A phenylalanine on a helix of the bacterial flagellar protein FlbT marks the site considered here, a patch of aliphatic side chains bordered by glutamines and lysines. An 83-residue minibinder is modelled against it, making contact mainly through its third and fourth helices.

Target sequence: MSRSINLSLRGQERIFINGAVLRVDRKVTIELLNDATFLLEAHVLQVEQAKTPLRQLYFIAQAMLIDPSNAGQVRQAYDKVEQAILDQTPDRPVVAALAAARDLLNRGRPFEVLRMLRGVFEPEDAPSRPNSNSLTHQVA

Starting binder sequence: MSKEQEKAEEEAKKKSFEEILEIAKEAFPDVDPKIIEYAVAEFMTVYLGIPQPPPPLSPSSRLFGKVWASVLIWEMMARLRRQ

Folding the sequences together gives this model.
């Protein structure tokens, strides 16, 4: 059918798969034996992180994945922000990523949109403090 | 982040919850008013730093409200351009 994908999860980490939310009680590797729509908790963007245009699009696309019953209305929000970004004449890589993401949305593939948008976020940082960069919901 | 966003945030801080709610309802007429009310409260709390208790909503509706909260800053910027 399709090729398998290995997903690594830490203890107590959650994964969204096709409408179900699962939590693992210890570190595991899960092999997906066919295509499935999924979102790892580590890739979930919180609303307070969605303060730049591309992160706002990511948050909106993420919402389509989590709640597909509202995807049509959420697509309205996506289109509005996409147009606002394009009106600011962004760099060529951003324009290309937005075009690719729109094509993926039109094909019903919102989970691939998330990867596309992550690729044009601000650069992953210099590793001066890698633990704080990849850390969770909070440090304060 | 941008100077336009910062300006829009500063102008929005001068408005009451009710004024922002009216703007959001006008901008997003197809969205359930309860969702918009939540979105405005979330927008004020997250983007403006002004604590505003949100109305109760189901978990899926809260996600939808947060989507519209993240869009609302763009509407505020667009309104400043229109003057």
């Amino acid at each position: 059918m399709s090729r398998s994908i290995n997903l690594s999860l830490r203890g107590q980490e959650r994964i969204f798969i096709n409408g179900a939310v699962l939590r693992v009680d210890r570190k595991v590797t899960i092999e997906l034996l066919n295509d499935a729509t999924f979102l790892l908790e580590a890739h979930v963007l919180q609303v307070e992180q969605a303060k730049t245009p591309l992160r706002q699009l990511y948050f909106i696309a993420q919402a389509m994945l989590i709640d597909p019953s509202n995807a049509g209305q959420v697509r309205q929000a996506y289109d509005k922000v996409e147009q606002a970004i394009l009106d600011q004449t962004p760099d060529r890589p951003v324009v290309a990523a937005l075009a690719a993401a729109r094509d993926l949305l039109n094909r019903g593939r919102p989970f691939e949109v998330l990867r596309m948008l992550r690729g044009v976020f601000e650069p992953e940082d210099a590793p001066s403090r890698p633990n704080s960069n990849s850390l969770t919901h909070q440090v304060a | 982040m941008s100077k336009e966003q910062e300006k829009a945030e500063e102008e929005a801080k001068k408005k009451s919850f009710e004024e922002i709610l009216e703007i959001a309802k006008e901008a997003f007429p197809d969205v359930d008013p309860k969702i918009i009310e939540y979105a405005v409260a979330e927008f004020m709390t997250v983007y403006l730093g002004i604590p505003q208790p949100p109305p109760p909503l189901s978990p899926s509706s809260r996600l939808f409200g947060k989507v519209w909260a993240s869009v609302l800053i763009w509407e505020m910027m667009a309104r400043l351009r229109r003057q």

All structures and binding outcomes here come from computation, not measurement. Each mutant is made from the best design so far, called the parent, and is judged against it.

Y47I replaces binder Tyr47, which reaches from helix 3 to hydrogen-bond with the backbone of target Ala50. The swap is predicted to be deleterious, and the mutant cannot be placed reliably on the target. Isoleucine has neither the reach nor the hydroxyl for that bond, which may explain the loss.

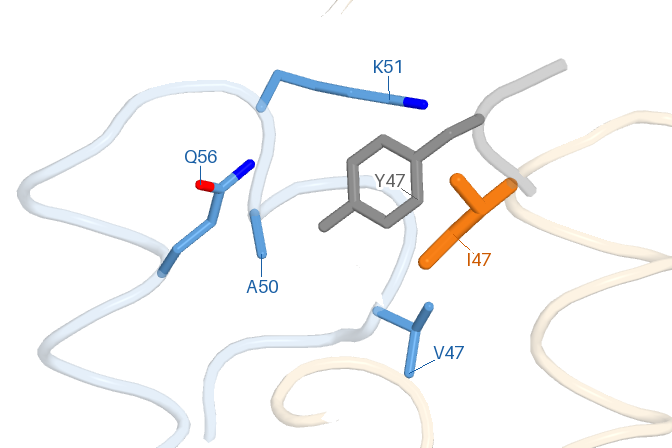
Y47I beside target Val47, Ala50, Lys51 and Gln56, with the old side chain in gray, the new one in orange and target residues in blue. These views use one predicted model apiece and draw its polar contacts as dashes; the description keeps to bonds found in a majority of the models.

K66S shortens binder Lys66, which lies on helix 4 against target Val47 and Phe59. This is predicted to be strongly beneficial, and the mutant becomes the parent. Ser66 still touches Phe59, while binder Glu42 now meets Val47. The gain may come from removing a long, charged side chain that fits these nonpolar surroundings poorly in this version of the binder.

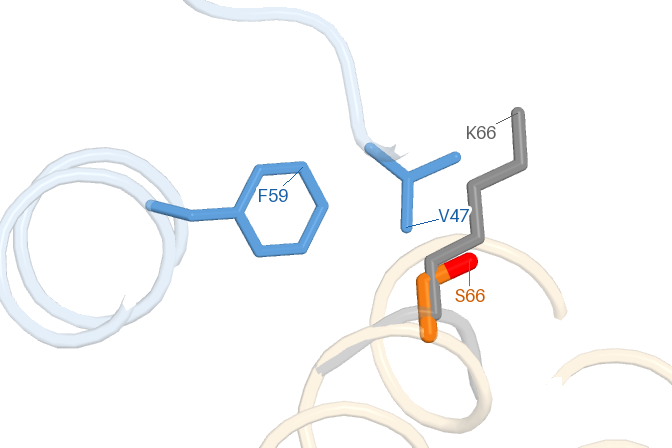
K66S with target Val47 and Phe59.

L63K/V67I alters two residues of binder helix 4: Leu63, which rests on target Phe59, Ala63 and Ile66, and Val67, which rests on target Phe59 and Ile60. The pair is predicted to be strongly deleterious, and no dependable binding mode emerges. Putting a charge on a hydrophobic patch is a plausible cause, although either swap could contribute.

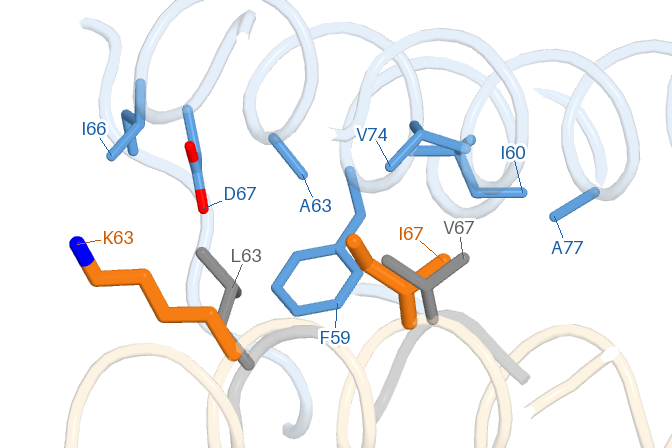
L63K/V67I among target Phe59, Ile60, Ala63 and Ile66.

V31Q/R81L changes binder Val31, a loop residue grazing target Gln73, and binder Arg81, which brushes target Gln88 from helix 4. The predicted effect is strongly deleterious. Gln31 remains marginal and Leu81 makes no lasting contact, but binder Glu4, Asp30 and Tyr47 lose hydrogen bonds to target Gln88, Gln73 and Gln56, respectively. The harm seems indirect and cannot be assigned to one swap.

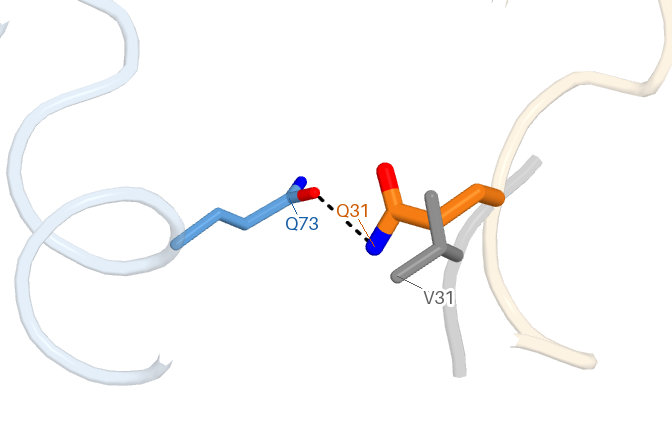
V31Q next to target Gln73.

F64L removes the ring of binder Phe64, which sits on helix 4 against target Asn70, Gln73 and Val74. The swap is predicted to be beneficial and is carried forward. Leu64 touches only Gln73, and binder Asp30 loses its backbone bond to that residue, but binder Ser60 gains hydrogen bonds to target Asp67 and Asn70. A smaller hydrophobic group may let this end of the helix settle nearer the target loop.

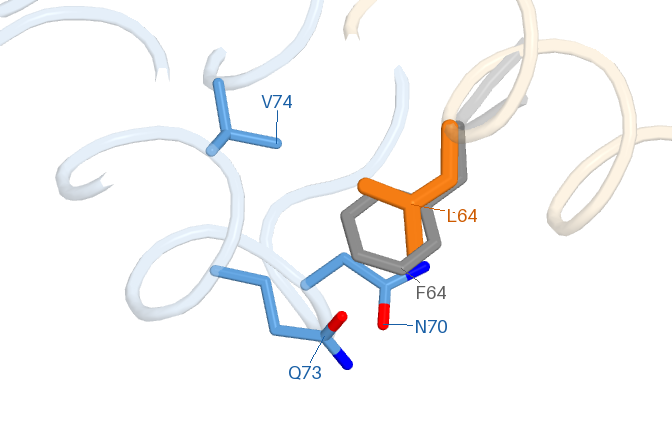
F64L with target Asn70, Gln73 and Val74.

V67I, now on its own, adds a carbon to binder Val67, which in this parent contacts target Ile60. It is predicted to be deleterious. Ile67 also reaches target Ala63 and Val74, yet the hydrogen bonds of binder Ser60 disappear. The extra bulk probably props the helices apart, so touching more residues need not mean fitting better.

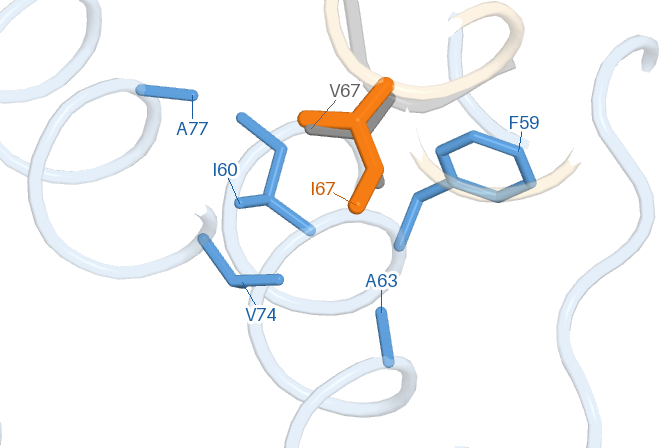
V67I facing target Ile60, Ala63 and Val74.

V67M offers target Ile60 a longer, flexible side chain in place of the same valine. Here the prediction is strongly deleterious. Met67 leaves Ile60 for target Ala63, and although binder Trp68 picks up target Gln73, binder Ser60 loses its bonds and Tyr47 its link to target Gln56. Methionine appears too long for the space.

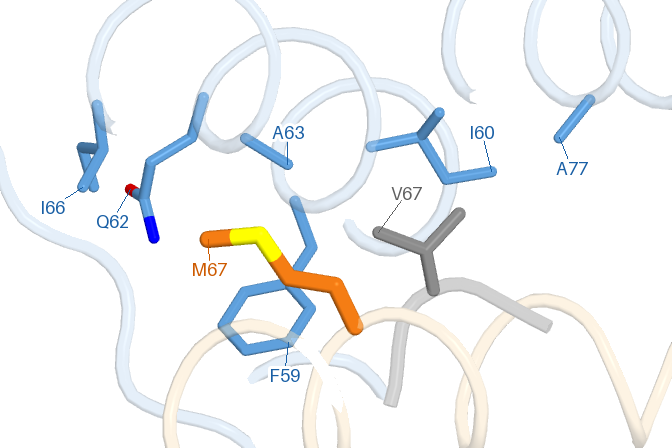
V67M near target Phe59, Ile60 and Ala63.

L64Y puts an aromatic ring back where binder Leu64 leans on target Gln73. The mutant is predicted to be deleterious. Tyr64 hydrogen-bonds to Gln73 and also touches target Val74, but binder Ser60 lets go of target Asn70, and binder Val71 of target Lys80. As with phenylalanine, the ring may disturb the seating of the helix.

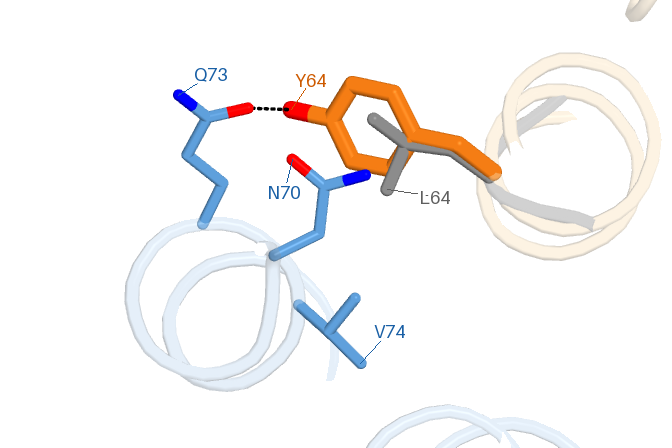
L64Y alongside target Asn70, Gln73 and Val74.

F28Y adds a hydroxyl to binder Phe28, a loop residue in glancing contact with target Lys80. The change is predicted to be neutral, so the parent stays. Tyr28 lies more fully against Lys80, while binder Val71 loses that contact and Ser60 its hydrogen bonds. Gain and loss may cancel.

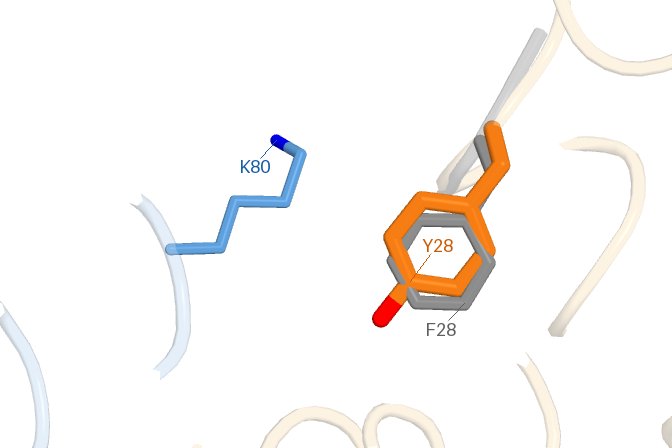
F28Y beside target Lys80.

V46Y/L63H involves both contact helices. Binder Val46 touches target Val47 and Glu48 and makes a backbone hydrogen bond to Lys51, while binder Leu63 covers target Ala63 and Ile66. Together the swaps are predicted to be strongly deleterious. Tyr46 retains the valine's contacts, but His63 gives up Ala63, and binder Glu42 and Ser60 lose their partners. Suspicion falls on the more polar residue at 63, although its effect is not isolated.

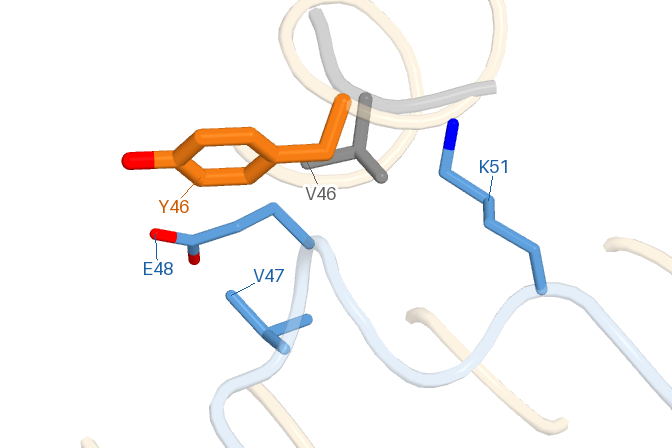
V46Y with target Val47, Glu48 and Lys51.

K15L/W74N changes binder Lys15, a loop residue without stable target contact, and binder Trp74 on helix 4, which spans target Pro53, Val81, Ala84, Ile85 and Gln88 and hydrogen-bonds to Gln56. The combination is predicted to be neutral and is not kept. Leu15 stays off the interface, Asn74 retains only Val81 and the Gln56 bond, and binder Glu4 loses its bond to Gln88. The contacts do not explain why so much packing can go without a net penalty.

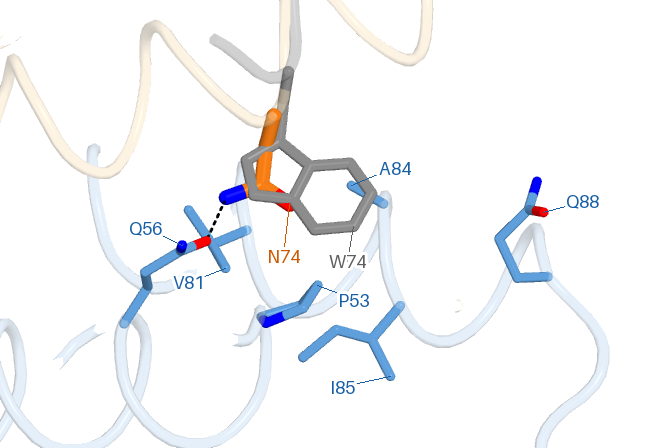
W74N amid target Pro53, Gln56, Val81, Ala84, Ile85 and Gln88.

V67L lengthens binder Val67, the partner of target Ile60, and moves its branch point outward. A strongly deleterious effect is predicted, and the modelled complex is too uncertain to read. Taken with isoleucine and methionine, the result suggests room for valine and little more.

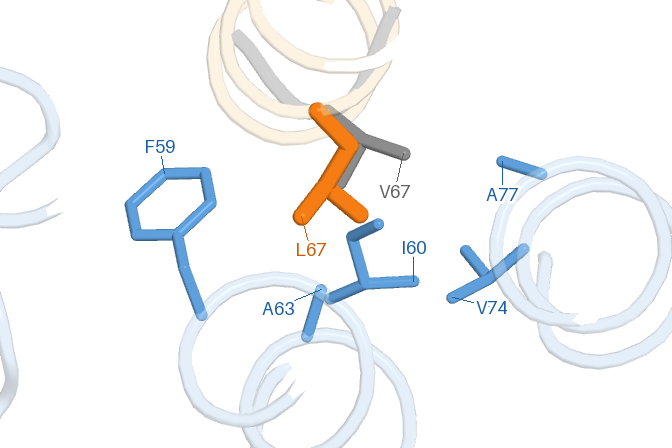
V67L laid onto the parent's pose, near target Phe59, Ile60, Ala63, Val74 and Ala77.

S66Y sets a large ring where binder Ser66 touches target Phe59. It is predicted to be deleterious. Tyr66 contacts both Val47 and Phe59 of the target, as lysine did, while binder Glu42 loses Val47 and Ser60 its hydrogen bonds. Bulk at this position alone seems to displace more than it supplies.

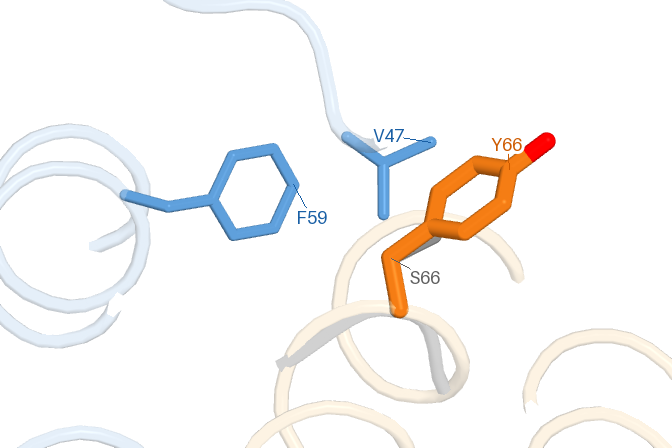
S66Y against target Val47 and Phe59.

F28L trades the ring of binder Phe28, just within reach of target Lys80, for an aliphatic chain. The prediction is neutral, and the parent is retained. Leu28 rests on Lys80 and binder Trp68 gains target Gln76, but binder Val71 loses Lys80. This peripheral position appears tolerant.

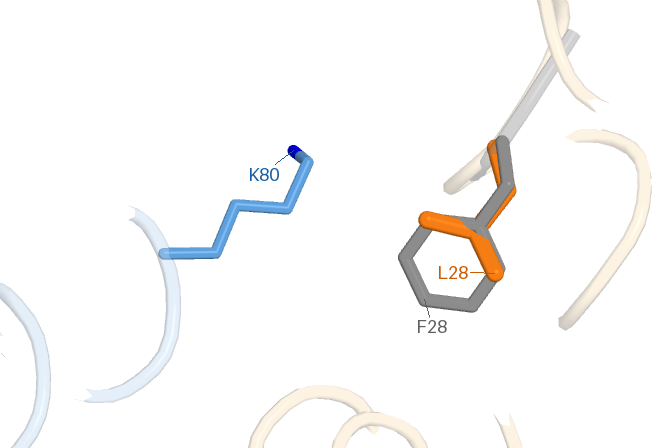
F28L next to target Lys80.

L64N replaces binder Leu64, lying on target Gln73, with a polar residue of similar size. This swap is predicted to be strongly deleterious. Asn64 only skims target Asn70 and Gln73, binder Trp68 comes onto Gln73, and the Ser60 bonds vanish. The position probably needs nonpolar packing even though its neighbours on the target include amides.

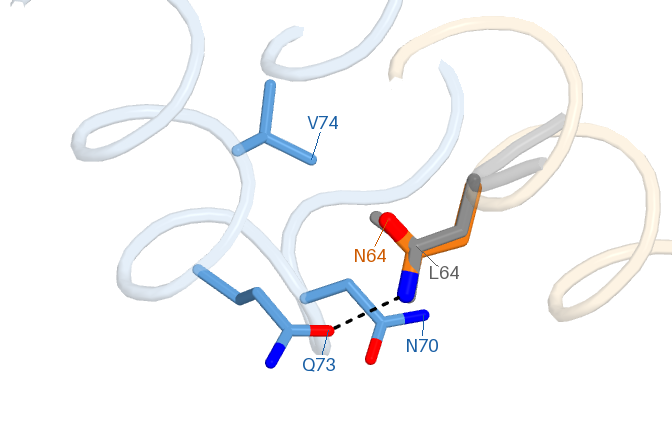
L64N near target Asn70, Gln73 and Val74.

S66K/S70I changes two serines a turn apart on binder helix 4, Ser66 against target Phe59 and Ser70 against target Gln56. The pair is predicted to be beneficial and is adopted. Ile70 spreads over target Val47, Gln56, Phe59 and Ile60, Lys66 takes back Val47 from binder Glu42, and binder Leu63 regains Phe59. Since lysine fared much worse than serine earlier, Ile70 is the likelier source of the gain, perhaps by filling a hydrophobic gap. It is not tested alone, however, and the two may cooperate.

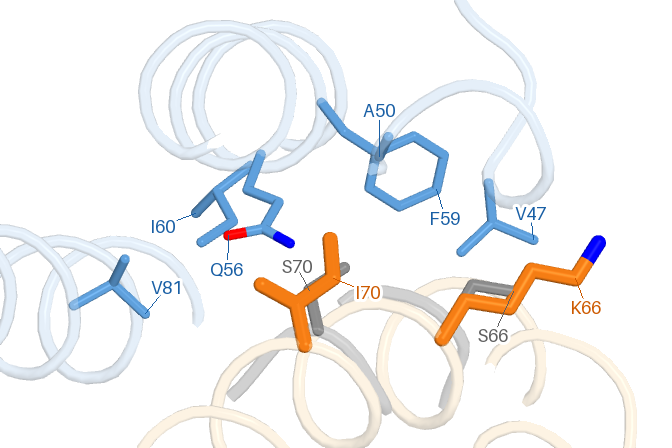
S66K/S70I with target Val47, Gln56, Phe59 and Ile60.

This mutant ranks best overall and is predicted to bind far better than the start. With Lys66 restored, its net swaps are F64L/S70I.

Final binder sequence: MSKEQEKAEEEAKKKSFEEILEIAKEAFPDVDPKIIEYAVAEFMTVYLGIPQPPPPLSPSSRLLGKVWAIVLIWEMMARLRRQ

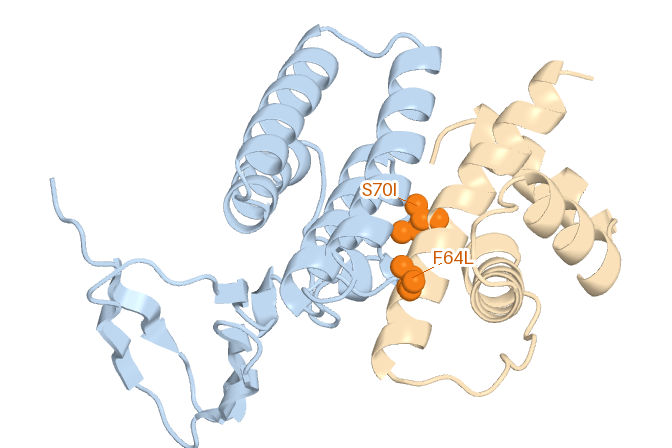
The final complex, with the target in pale blue, the binder in pale orange and the side chains that differ from the start as orange spheres.

Against FlbT, the predictions favor a helix whose nonpolar face is closely sized to the surface around target Phe59 and Ile60. On the binder, that means leucine at 63, a compact valine at 67, isoleucine at 70, and leucine over a ring or an amide at 64. Position 66 prefers serine to lysine or tyrosine while 70 is serine, but accommodates lysine beside Ile70. Binder Trp68, Val71 and Trp74 extend the face toward target Ala77, Lys80 and Val81, although the full bulk of Trp74 may be dispensable. On helix 3, binder Val46 and Tyr47 add hydrogen bonds to the target loop at Ala50 and Lys51.

The predictions disfavor enlarging binder position 67, replacing Tyr47 with isoleucine and, less certainly, placing polar or charged residues at 63. They favor side chains that let the whole helix sit well over those that add local contact at their neighbours' expense.